A binder for this site has to satisfy two kinds of surface at once. Greasy and aromatic side chains offer area to cover, but acids, amides and basic residues sit among them, and each loses water when a binder buries it. Every side chain must therefore suit its immediate neighbours.

The target is a phospholipase D-like domain-containing protein, and the binder is a nanobody. Both are numbered sequentially along the chain shown.

Target sequence: MSRGRRIDDILQPLTRQSYQYFLGNGLHTLGLLGWILSQTGRADVWVSTFSTSDAFCSGFLNLRKKGLIEKASLVADLKASRKTMQLAKLMSSCFDNVYLAQNHSKIVLVQNERWTVSVISSQNQTYGDRAECTMVTTSQQAFLDLYTGLDKIIKKSVDLNGLFERVASKDRGRGEAHDDSGGDFRPFGY

Starting binder sequence: DVQLVESGGGLVQPGGSLRLSCAYSGSIYLVENTDWYRQAPGKERELVAGIGIGSGGYADSTNYADSVKGRFTISRDSAKNTVYLQMNSLKPEDTAVYYCNAGVLRHFERYDYWGQGTQVTVSS

Predicted starting complex, target first:
Amino acid sequence: MSRGRRIDDILQPLTRQSYQYFLGNGLHTLGLLGWILSQTGRADVWVSTFSTSDAFCSGFLNLRKKGLIEKASLVADLKASRKTMQLAKLMSSCFDNVYLAQNHSKIVLVQNERWTVSVISSQNQTYGDRAECTMVTTSQQAFLDLYTGLDKIIKKSVDLNGLFERVASKDRGRGEAHDDSGGDFRPFGY
Amino acid sequence: DVQLVESGGGLVQPGGSLRLSCAYSGSIYLVENTDWYRQAPGKERELVAGIGIGSGGYADSTNYADSVKGRFTISRDSAKNTVYLQMNSLKPEDTAVYYCNAGVLRHFERYDYWGQGTQVTVSS
Repeated sequence: MSRGRRIDDILQPLTRQSYQYFLGNGLHTLGLLGWILSQTGRADVWVSTFSTSDAFCSGFLNLRKKGLIEKASLVADLKASRKTMQLAKLMSSCFDNVYLAQNHSKIVLVQNERWTVSVISSQNQTYGDRAECTMVTTSQQAFLDLYTGLDKIIKKSVDLNGLFERVASKDRGRGEAHDDSGGDFRPFGY
Repeated sequence: DVQLVESGGGLVQPGGSLRLSCAYSGSIYLVENTDWYRQAPGKERELVAGIGIGSGGYADSTNYADSVKGRFTISRDSAKNTVYLQMNSLKPEDTAVYYCNAGVLRHFERYDYWGQGTQVTVSS
């Protein structure tokens, strides 16, 4: 089990291997993201997952506070909407955009001027102790294919940014969300 | 921001050859595709050739207008951030300003950029 092992003992530097795989315990996506960003520097990050957790979001925020994240987006599954809303304040601090969609993919995309990095994992951005399969690649082709797929998914999604803003502001009294030109929308279950 | 600079145009006799270059500079990120267009006086701008990142594990994808197939070859040198258009067996009908256009994925958004153009004149 690689909990407490350095990721350098599991994976090669991004400059040395364009595709890498790991099947086992202890390679958590948040730690992997930090390890990626330590090599790429400041980058845009897009996370796609079924659901997420307080711990993942708090760690993500720490990476952001370190200046390692430029623009950040999250796609989570519609069935995780109640959990996502429970974390709304933390989510708005972590991500510039949050989407809910029919989404069971578990992907992290990292991009800046020099790097395109893609992570495909069996792991949600939640807590877990199971053996997981992870692939990391710097292939521009893989990145573009995955981005194109995610972009199609979000075009059919519910954009929560306006809702997060209402919740965070304590609100603007937007209980009557029928009108308007503000891009407002009704929360799920109404 | 991204800038595209075309070069390699000039005057050439029918049957001759030229090699155009499109060099990217600036905040490039990921170039998804690069296309060459041309516009002759009094005509609409038309696609000549394109090259893009292949999907599904394939190598770069290329396409060509019917009028240039077999005579023009598009290629990419990613290390130099440059796309080339090799133009062989040039005809007077190939006389035009040639522009490159690049689709760029930056900050998870797609953008198009155009160069200023380079003149190709095929004349006896």

All structures and binding effects described here are computed predictions; none has been measured.

In the starting model, binder Phe108 lies among target Asp44, Val45, Trp46, Leu109, Phe143 and Tyr147. Binder His107 meets Asp44 and Lys71, while CDR1 and CDR2 lie along target Gln140, Gln141 and Leu144. This design is the first current lead.

## Trial 1: Leu30→Ile, Ile53→Met, Ser55→Asn

In the binder, Leu30 (CDR1) rests against target Gln140 and Leu144, and Ile53 (CDR2) against Gln141 and Leu144. Ser55 (CDR2) only grazes Gln141 and Asp145.

The triple mutant is probably a much worse binder, by prediction, so the current lead stays. The model finds no reliable placement for it, leaving no new contacts to read. Nothing here shows which mutation is responsible.

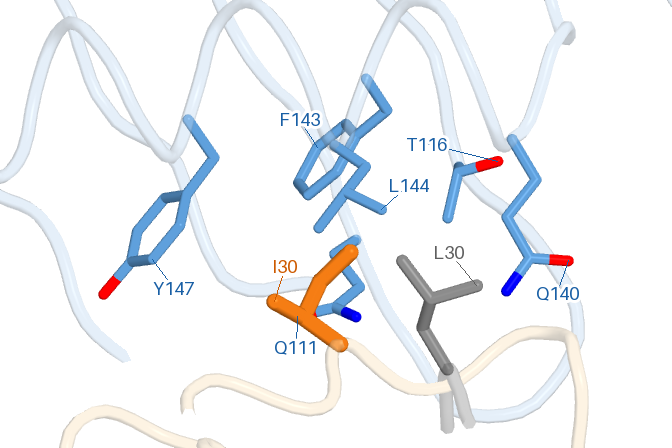
Binder Leu30→Ile, with the old side chain in gray, the new one in orange and target residues, including Gln140 and Leu144, in blue. These views use one predicted model apiece and draw its polar contacts as dashes; the discussion ignores those that don't recur across predictions.

## Trial 2: Ser55→Glu, Gly56→Ser, Leu105→Val

Ser55 grazes target Gln141 and Asp145. Gly56 (CDR2) makes a backbone hydrogen bond to Asp145. Leu105 (CDR3) makes one to Gln111 and lies against Phe143 and Tyr147.

For binding to the target, this combination is predicted to be strongly detrimental, and the lead is unchanged. Again no trustworthy pose emerges. One possible reason is that Glu55 brings a negative charge near Asp145, but the three mutations cannot be separated.

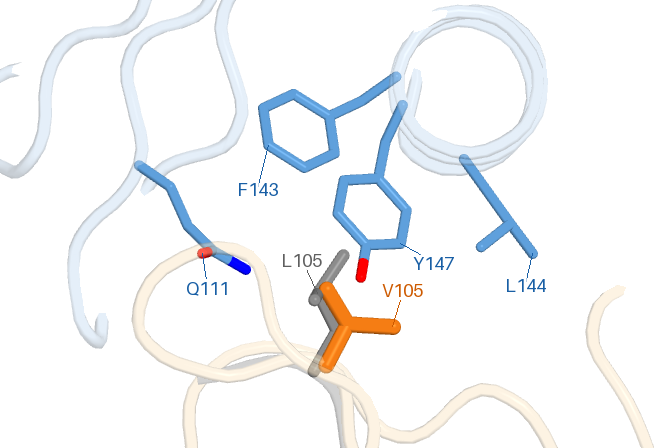
Binder Leu105→Val beside target Gln111, Phe143, Leu144 and Tyr147.

## Trial 3: Gly56→Val

This mutation stands alone. Gly56 has no side chain to offer, only its backbone hydrogen bond to target Asp145.

With Val56, predicted binding comes out stronger than for the current lead, and the mutation is carried forward. The backbone bond remains, and the new side chain covers Gln141 and Ala142. The likely gain is nonpolar contact that glycine cannot supply.

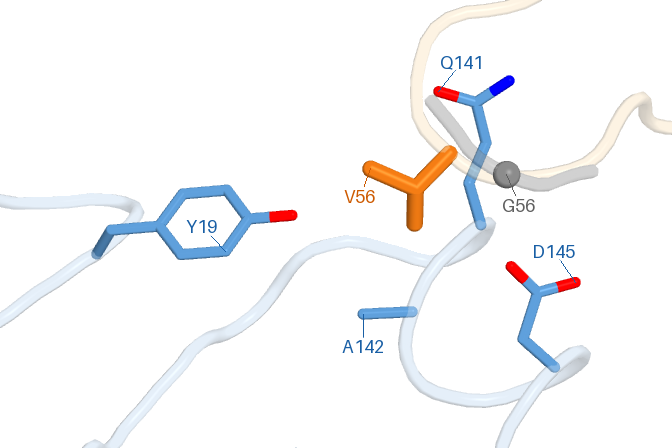
Binder Gly56→Val beside target Tyr19, Gln141, Ala142 and Asp145.

## Trial 4: Glu32→Tyr, Gly52→Arg, Ile53→Leu

Glu32 (CDR1) lies against target Leu144, an odd partner for an acid. Gly52 (CDR2) has no steady target contact, and Ile53 touches Gln141 and Leu144.

Modelled in complex with the target, the triple mutant is seemingly a stronger binder, and all three mutations join the lead. Tyr32 still meets Leu144, Leu53 adds Gln140, and Arg52 remains without a steady contact. Binder Arg110 loses its salt bridge with Asp151. An uncharged aromatic ring probably suits Leu144 better than a carboxylate, though the trial does not isolate that effect.

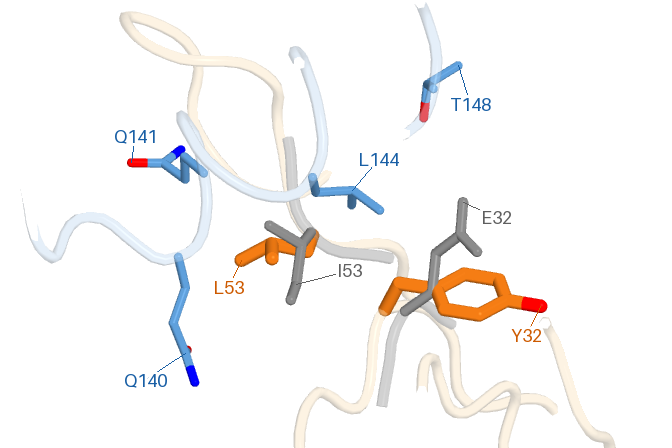
Binder Ile53→Leu and Glu32→Tyr beside target Gln140, Gln141, Leu144 and Thr148.

## Trial 5: Ser27→Phe, Leu53→Ile, Tyr58→Ile

Ser27 (CDR1) sits against target Glu113, and Leu53 covers Gln140, Gln141 and Leu144. Tyr58 (CDR2) contributes a backbone hydrogen bond to Gln141.

With these three in place, the binder plausibly binds the target much worse, according to the model, and the lead stands. No dependable pose is found, so the contacts cannot explain the loss. Ile53 was tolerated in earlier leads, which makes it a doubtful sole culprit.

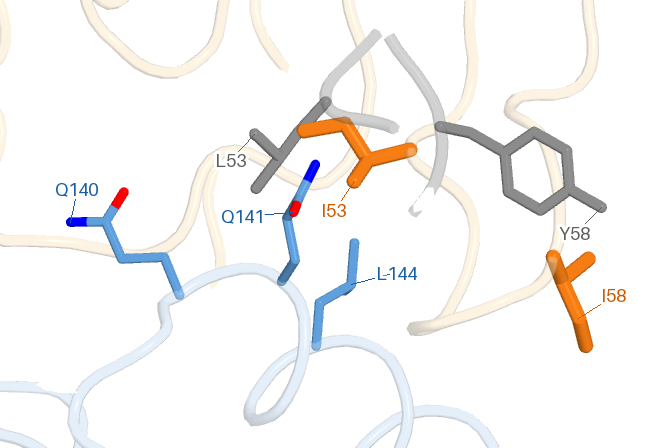
Binder Leu53→Ile and Tyr58→Ile beside target Gln140, Gln141 and Leu144.

## Trial 6: Asn33→Ala, Arg106→Lys, Asp112→Asn

Neither Asn33 (CDR1) nor Asp112 (CDR3) has a steady target contact, and Arg106 (CDR3) only brushes Gln111.

The triple mutant is predicted to be probably a better binder, and it becomes the current lead. The pose shifts: Ala33 now rests against target Arg186, Asn112 hydrogen-bonds to Arg186, and Lys106 still only brushes Gln111. Engaging Arg186 may account for the gain, but the mutations and the shift arrive together.

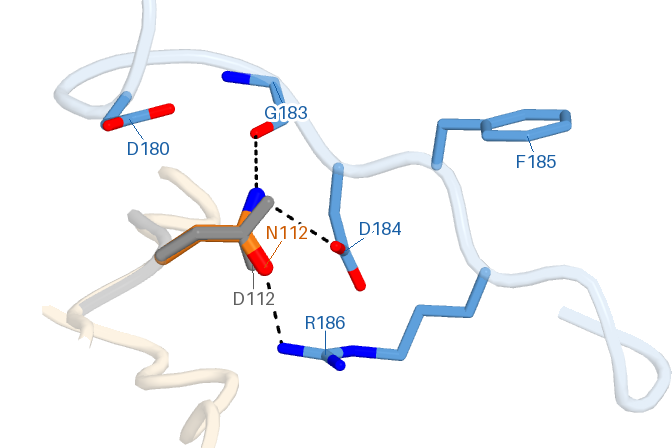
Binder Asp112→Asn, with the old binder laid onto the new pose, near target Asp180, Gly183, Asp184, Phe185 and Arg186.

## Trial 7: Ser27→Gly, Tyr29→Phe, Gly57→Trp

Ser27 hydrogen-bonds to target Glu113. Tyr29 (CDR1) lies over Gln111, Asn112 and Glu113, and Gly57 (CDR2) skims Gln141.

For binding to the target, the combination is predicted to be detrimental, so the lead holds. Phe29 keeps all three of its neighbours, Gly27 hardly meets Glu113, and Trp57 finds no steady contact. The pose moves, costing Gly54 and Ser55 their backbone bonds to Gln141 and Ser55 its hydrogen bond to Asp145. Glycine's lack of a hydroxyl may contribute to the loss.

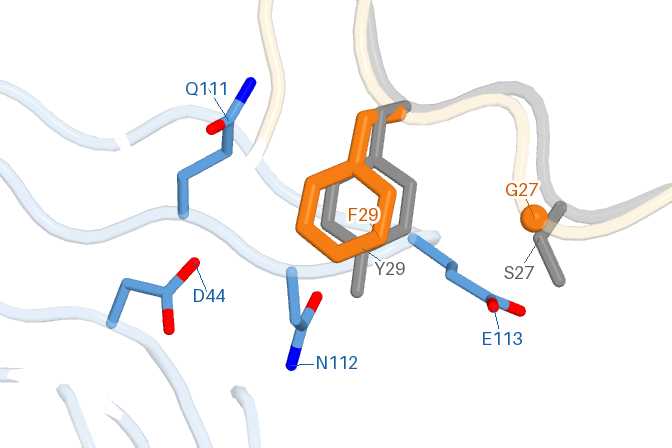
Binder Tyr29→Phe and Ser27→Gly beside target Asp44, Gln111, Asn112 and Glu113.

## Trial 8: Tyr32→Asn, Arg52→Tyr, Leu105→Trp

Tyr32 covers target Leu144. Arg52 now lies against Arg186 and Tyr190, despite the like charge of Arg186. Leu105 holds Gln111 through its backbone and touches Phe143 and Tyr147.

With this trio, predicted binding comes out far weaker than for the current lead, which is kept. The model offers no reliable pose. Polar Asn32 is perhaps a poor cover for Leu144, but its share of the loss is unknown.

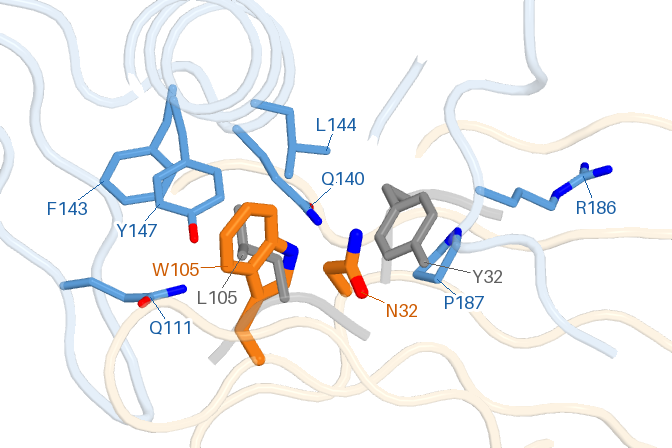
Binder Leu105→Trp and Tyr32→Asn near target residues including Gln111, Phe143, Leu144, Tyr147 and Arg186.

## Trial 9: Tyr58→Leu

Another single mutation. Tyr58 reaches target Gln141 through a backbone hydrogen bond.

Modelled with the target, the Leu58 variant is seemingly no different as a binder, and the lead keeps Tyr58. The backbone bond to Gln141 survives, which suggests that the side chain matters little here.

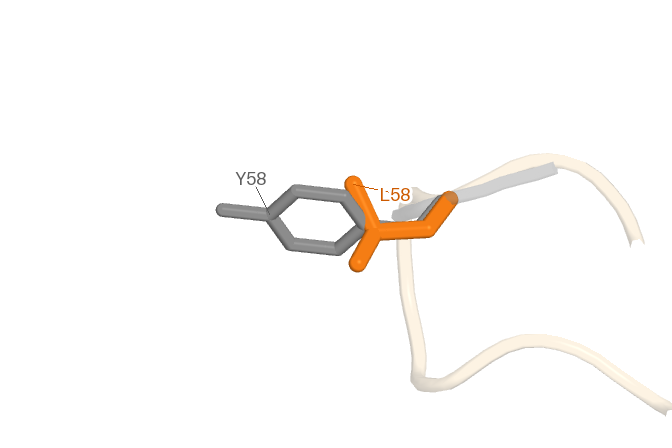
Binder Tyr58→Leu, with no target residue close enough to be drawn.

## Trial 10: Ala33→Asp, His107→Asp, Asn112→Ala

Ala33 touches target Arg186, and Asn112 hydrogen-bonds to it. His107 (CDR3) bonds to Asp44 through both backbone and side chain, and also lies against Lys71.

The binder carrying these mutations plausibly binds the target much worse, the model suggests, and the lead remains. In a shifted pose, Asp33 gains a salt bridge with Arg186, and Ala112 bonds to Asp184 backbone to backbone. Asp107, however, sits close to Asp44 and Asp180. Repulsion between these acids is a likely contributor.

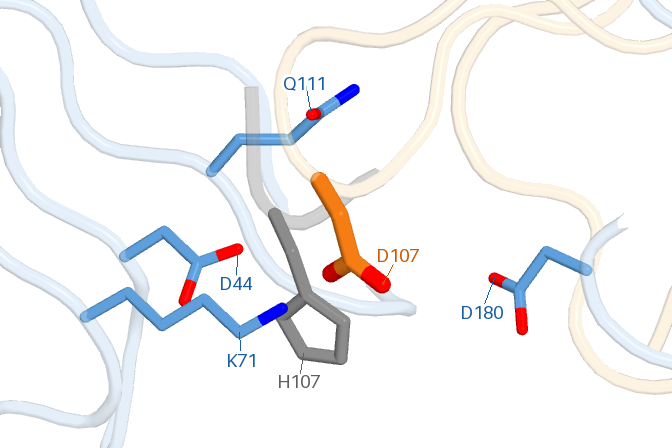
Binder His107→Asp beside target Asp44, Lys71, Gln111 and Asp180.

## Trial 11: Leu53→Tyr, Ser55→Gln, Tyr58→Glu

Leu53 covers target Gln140, Gln141 and Leu144. Ser55 bonds to Gln141 through its backbone and to Asp145 through its side chain. Tyr58 has its backbone bond to Gln141.

This is probably a much worse binder, by prediction, and the lead is retained. The pose shifts; Tyr53 merely skims Gln141, Gln55 rests on it without the former bonds, and Glu58 has no steady contact. The likely cost is the lost nonpolar cover and hydrogen bonding around Gln141, with no single mutation to blame.

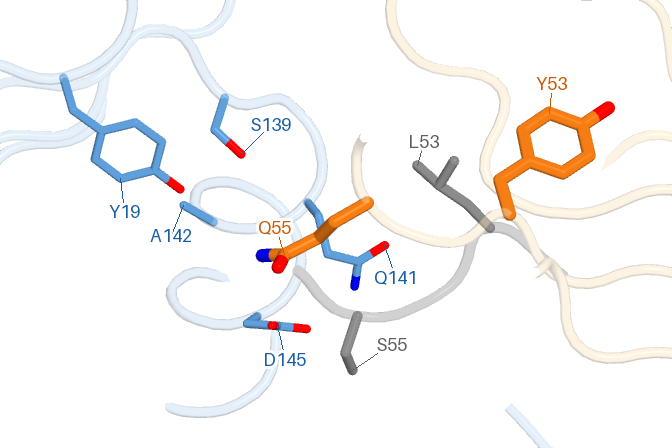
Binder Ser55→Gln and Leu53→Tyr, with the old binder laid onto the new pose, near target Tyr19, Ser139, Gln141, Ala142 and Asp145.

## Trial 12: Gly50→Ile, His107→Tyr, Tyr111→Met

Gly50 (CDR2) grazes target Phe188, and Tyr111 (CDR3) grazes Asp180 and Ser181. His107 makes its paired bonds to Asp44 and lies beside Lys71.

For binding to the target, the set is predicted to be detrimental, and the lead is unchanged. Yet Ile50 meets Phe185, and Tyr107 gains contacts with Trp46 and Ala72 and hydrogen bonds to Ala72 and Ser73. Met111 has no steady contact, and Phe108 leaves Asp44 and Val45 as the pose shifts. That last loss may outweigh the gains, but the contacts do not settle it.

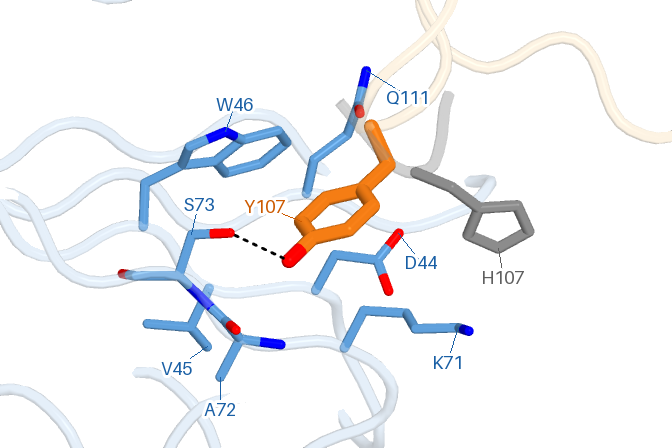
Binder His107→Tyr near target residues including Asp44, Trp46, Lys71, Ala72 and Ser73.

## Trial 13: Phe108→Ile

Phe108 (CDR3) is changed alone. It lies among target Asp44, Val45, Trp46 and Tyr147, and its backbone bonds to Tyr147.

With Ile108, predicted binding comes out far weaker than for the current lead, which stays. Ile108 keeps Asp44 and Trp46 but loses Val45 and both interactions with Tyr147. A smaller side chain without an aromatic ring probably fills this pocket poorly.

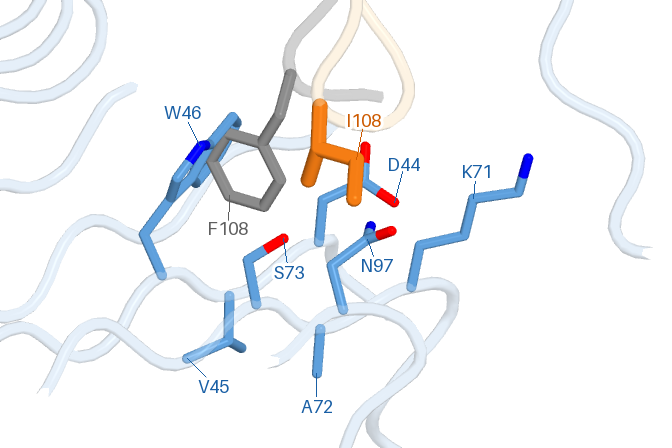
Binder Phe108→Ile near target residues including Asp44, Val45, Trp46 and Lys71.

## Trial 14: Leu30→Gln, Gly54→Thr, Leu105→Gln

Leu30 now rests on target Thr116 and Gln140. Gly54 (CDR2) bonds to Gln141 through its backbone, and Leu105 bonds to Gln111 in the same way while covering Phe143 and Tyr147.

Modelled with the target, the triple mutant is seemingly a far weaker binder, and the lead is kept. No dependable pose results. A polar amide at 105 is probably ill suited to two aromatic neighbours, though the other mutations may share the blame.

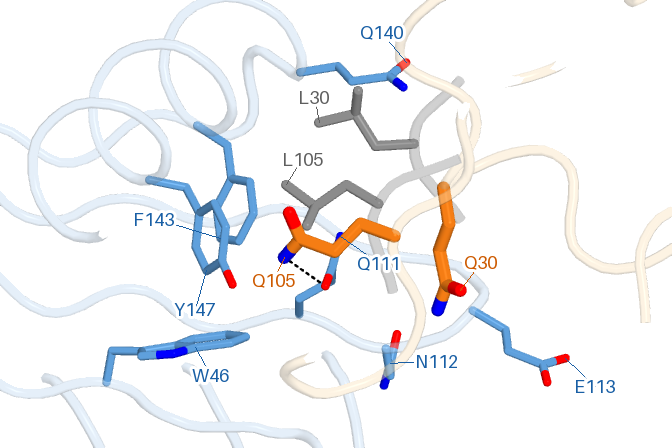
Binder Leu105→Gln and Leu30→Gln near target residues including Gln111, Gln140, Phe143 and Tyr147.

## Trial 15: Tyr32→Ile, His107→Phe, Arg110→Tyr

Tyr32 covers target Leu144, His107 bonds to Asp44 and touches Lys71, and Arg110 (CDR3) hydrogen-bonds to Thr148.

The altered binder plausibly binds the target much worse, by prediction, so the lead stands. Ile32 still meets Leu144. Phe107 touches Asp44, Val45 and Trp46 and gains a backbone bond to Gln111, but its side chain cannot hydrogen-bond to Asp44. Tyr110 has no steady contact. Lost polar pairing is a plausible reason, within a pose that also shifts.

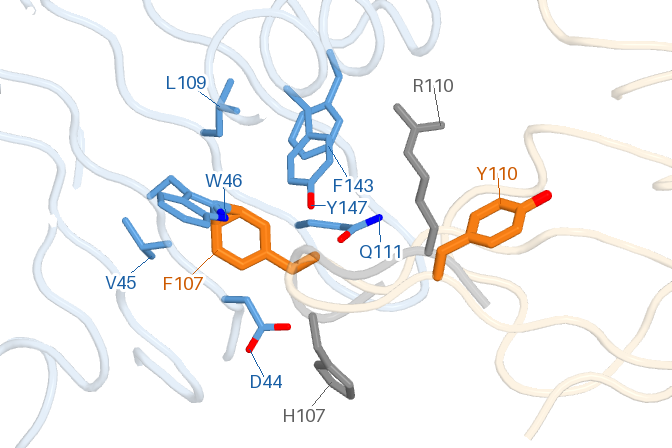
Binder His107→Phe and Arg110→Tyr near target residues including Asp44, Val45, Trp46, Phe143 and Tyr147.

## The best design and what this target wants

The lead from trial 6 is the overall best, predicted to bind far better than the start. It carries Glu32→Tyr, Asn33→Ala, Gly52→Arg, Ile53→Leu, Gly56→Val, Arg106→Lys and Asp112→Asn.

Final binder sequence: DVQLVESGGGLVQPGGSLRLSCAYSGSIYLVYATDWYRQAPGKERELVAGIRLGSVGYADSTNYADSVKGRFTISRDSAKNTVYLQMNSLKPEDTAVYYCNAGVLKHFERYNYWGQGTQVTVSS

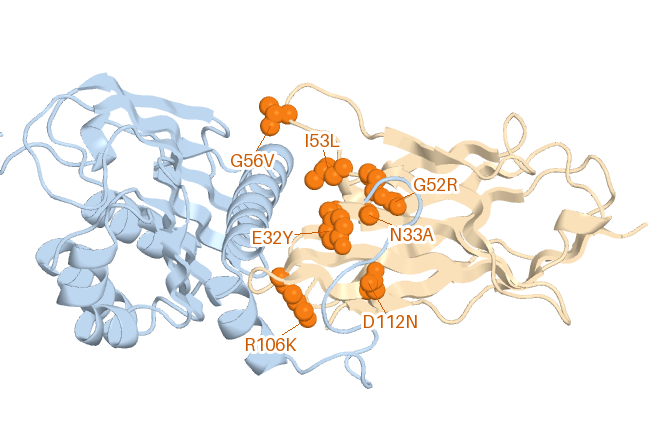
The whole final complex, with the target in pale blue, the binder in pale orange and the side chains that differ from the start as orange spheres.

The predictions favor a large aromatic at binder 108, set among target Asp44, Val45, Trp46 and Tyr147; this is the clearest lesson, because isoleucine failed there alone. Position 56 favors a small nonpolar side chain such as valine, also tested alone. At 58 the backbone bond to Gln141 seems to matter more than the side chain, since leucine changed nothing.

Other lessons are less certain, because mutations came together. Leucine at 105 suits Phe143 and Tyr147; valine, tryptophan and glutamine all appeared in losing sets. Histidine at 107 pairs with Asp44, and aspartate, tyrosine and phenylalanine all accompanied losses. Tyrosine at 32 and leucine at 53 suit the surface around Leu144, while serine at 27 and 55 offers small polar contacts to Glu113 and Asp145. Alanine at 33 and asparagine at 112 accompany the engagement of Arg186.

What the predictions advise against is extra negative charge near Asp44 or Asp145, polar side chains against the aromatic patch, and trading a well-placed contact for a greater number of new ones.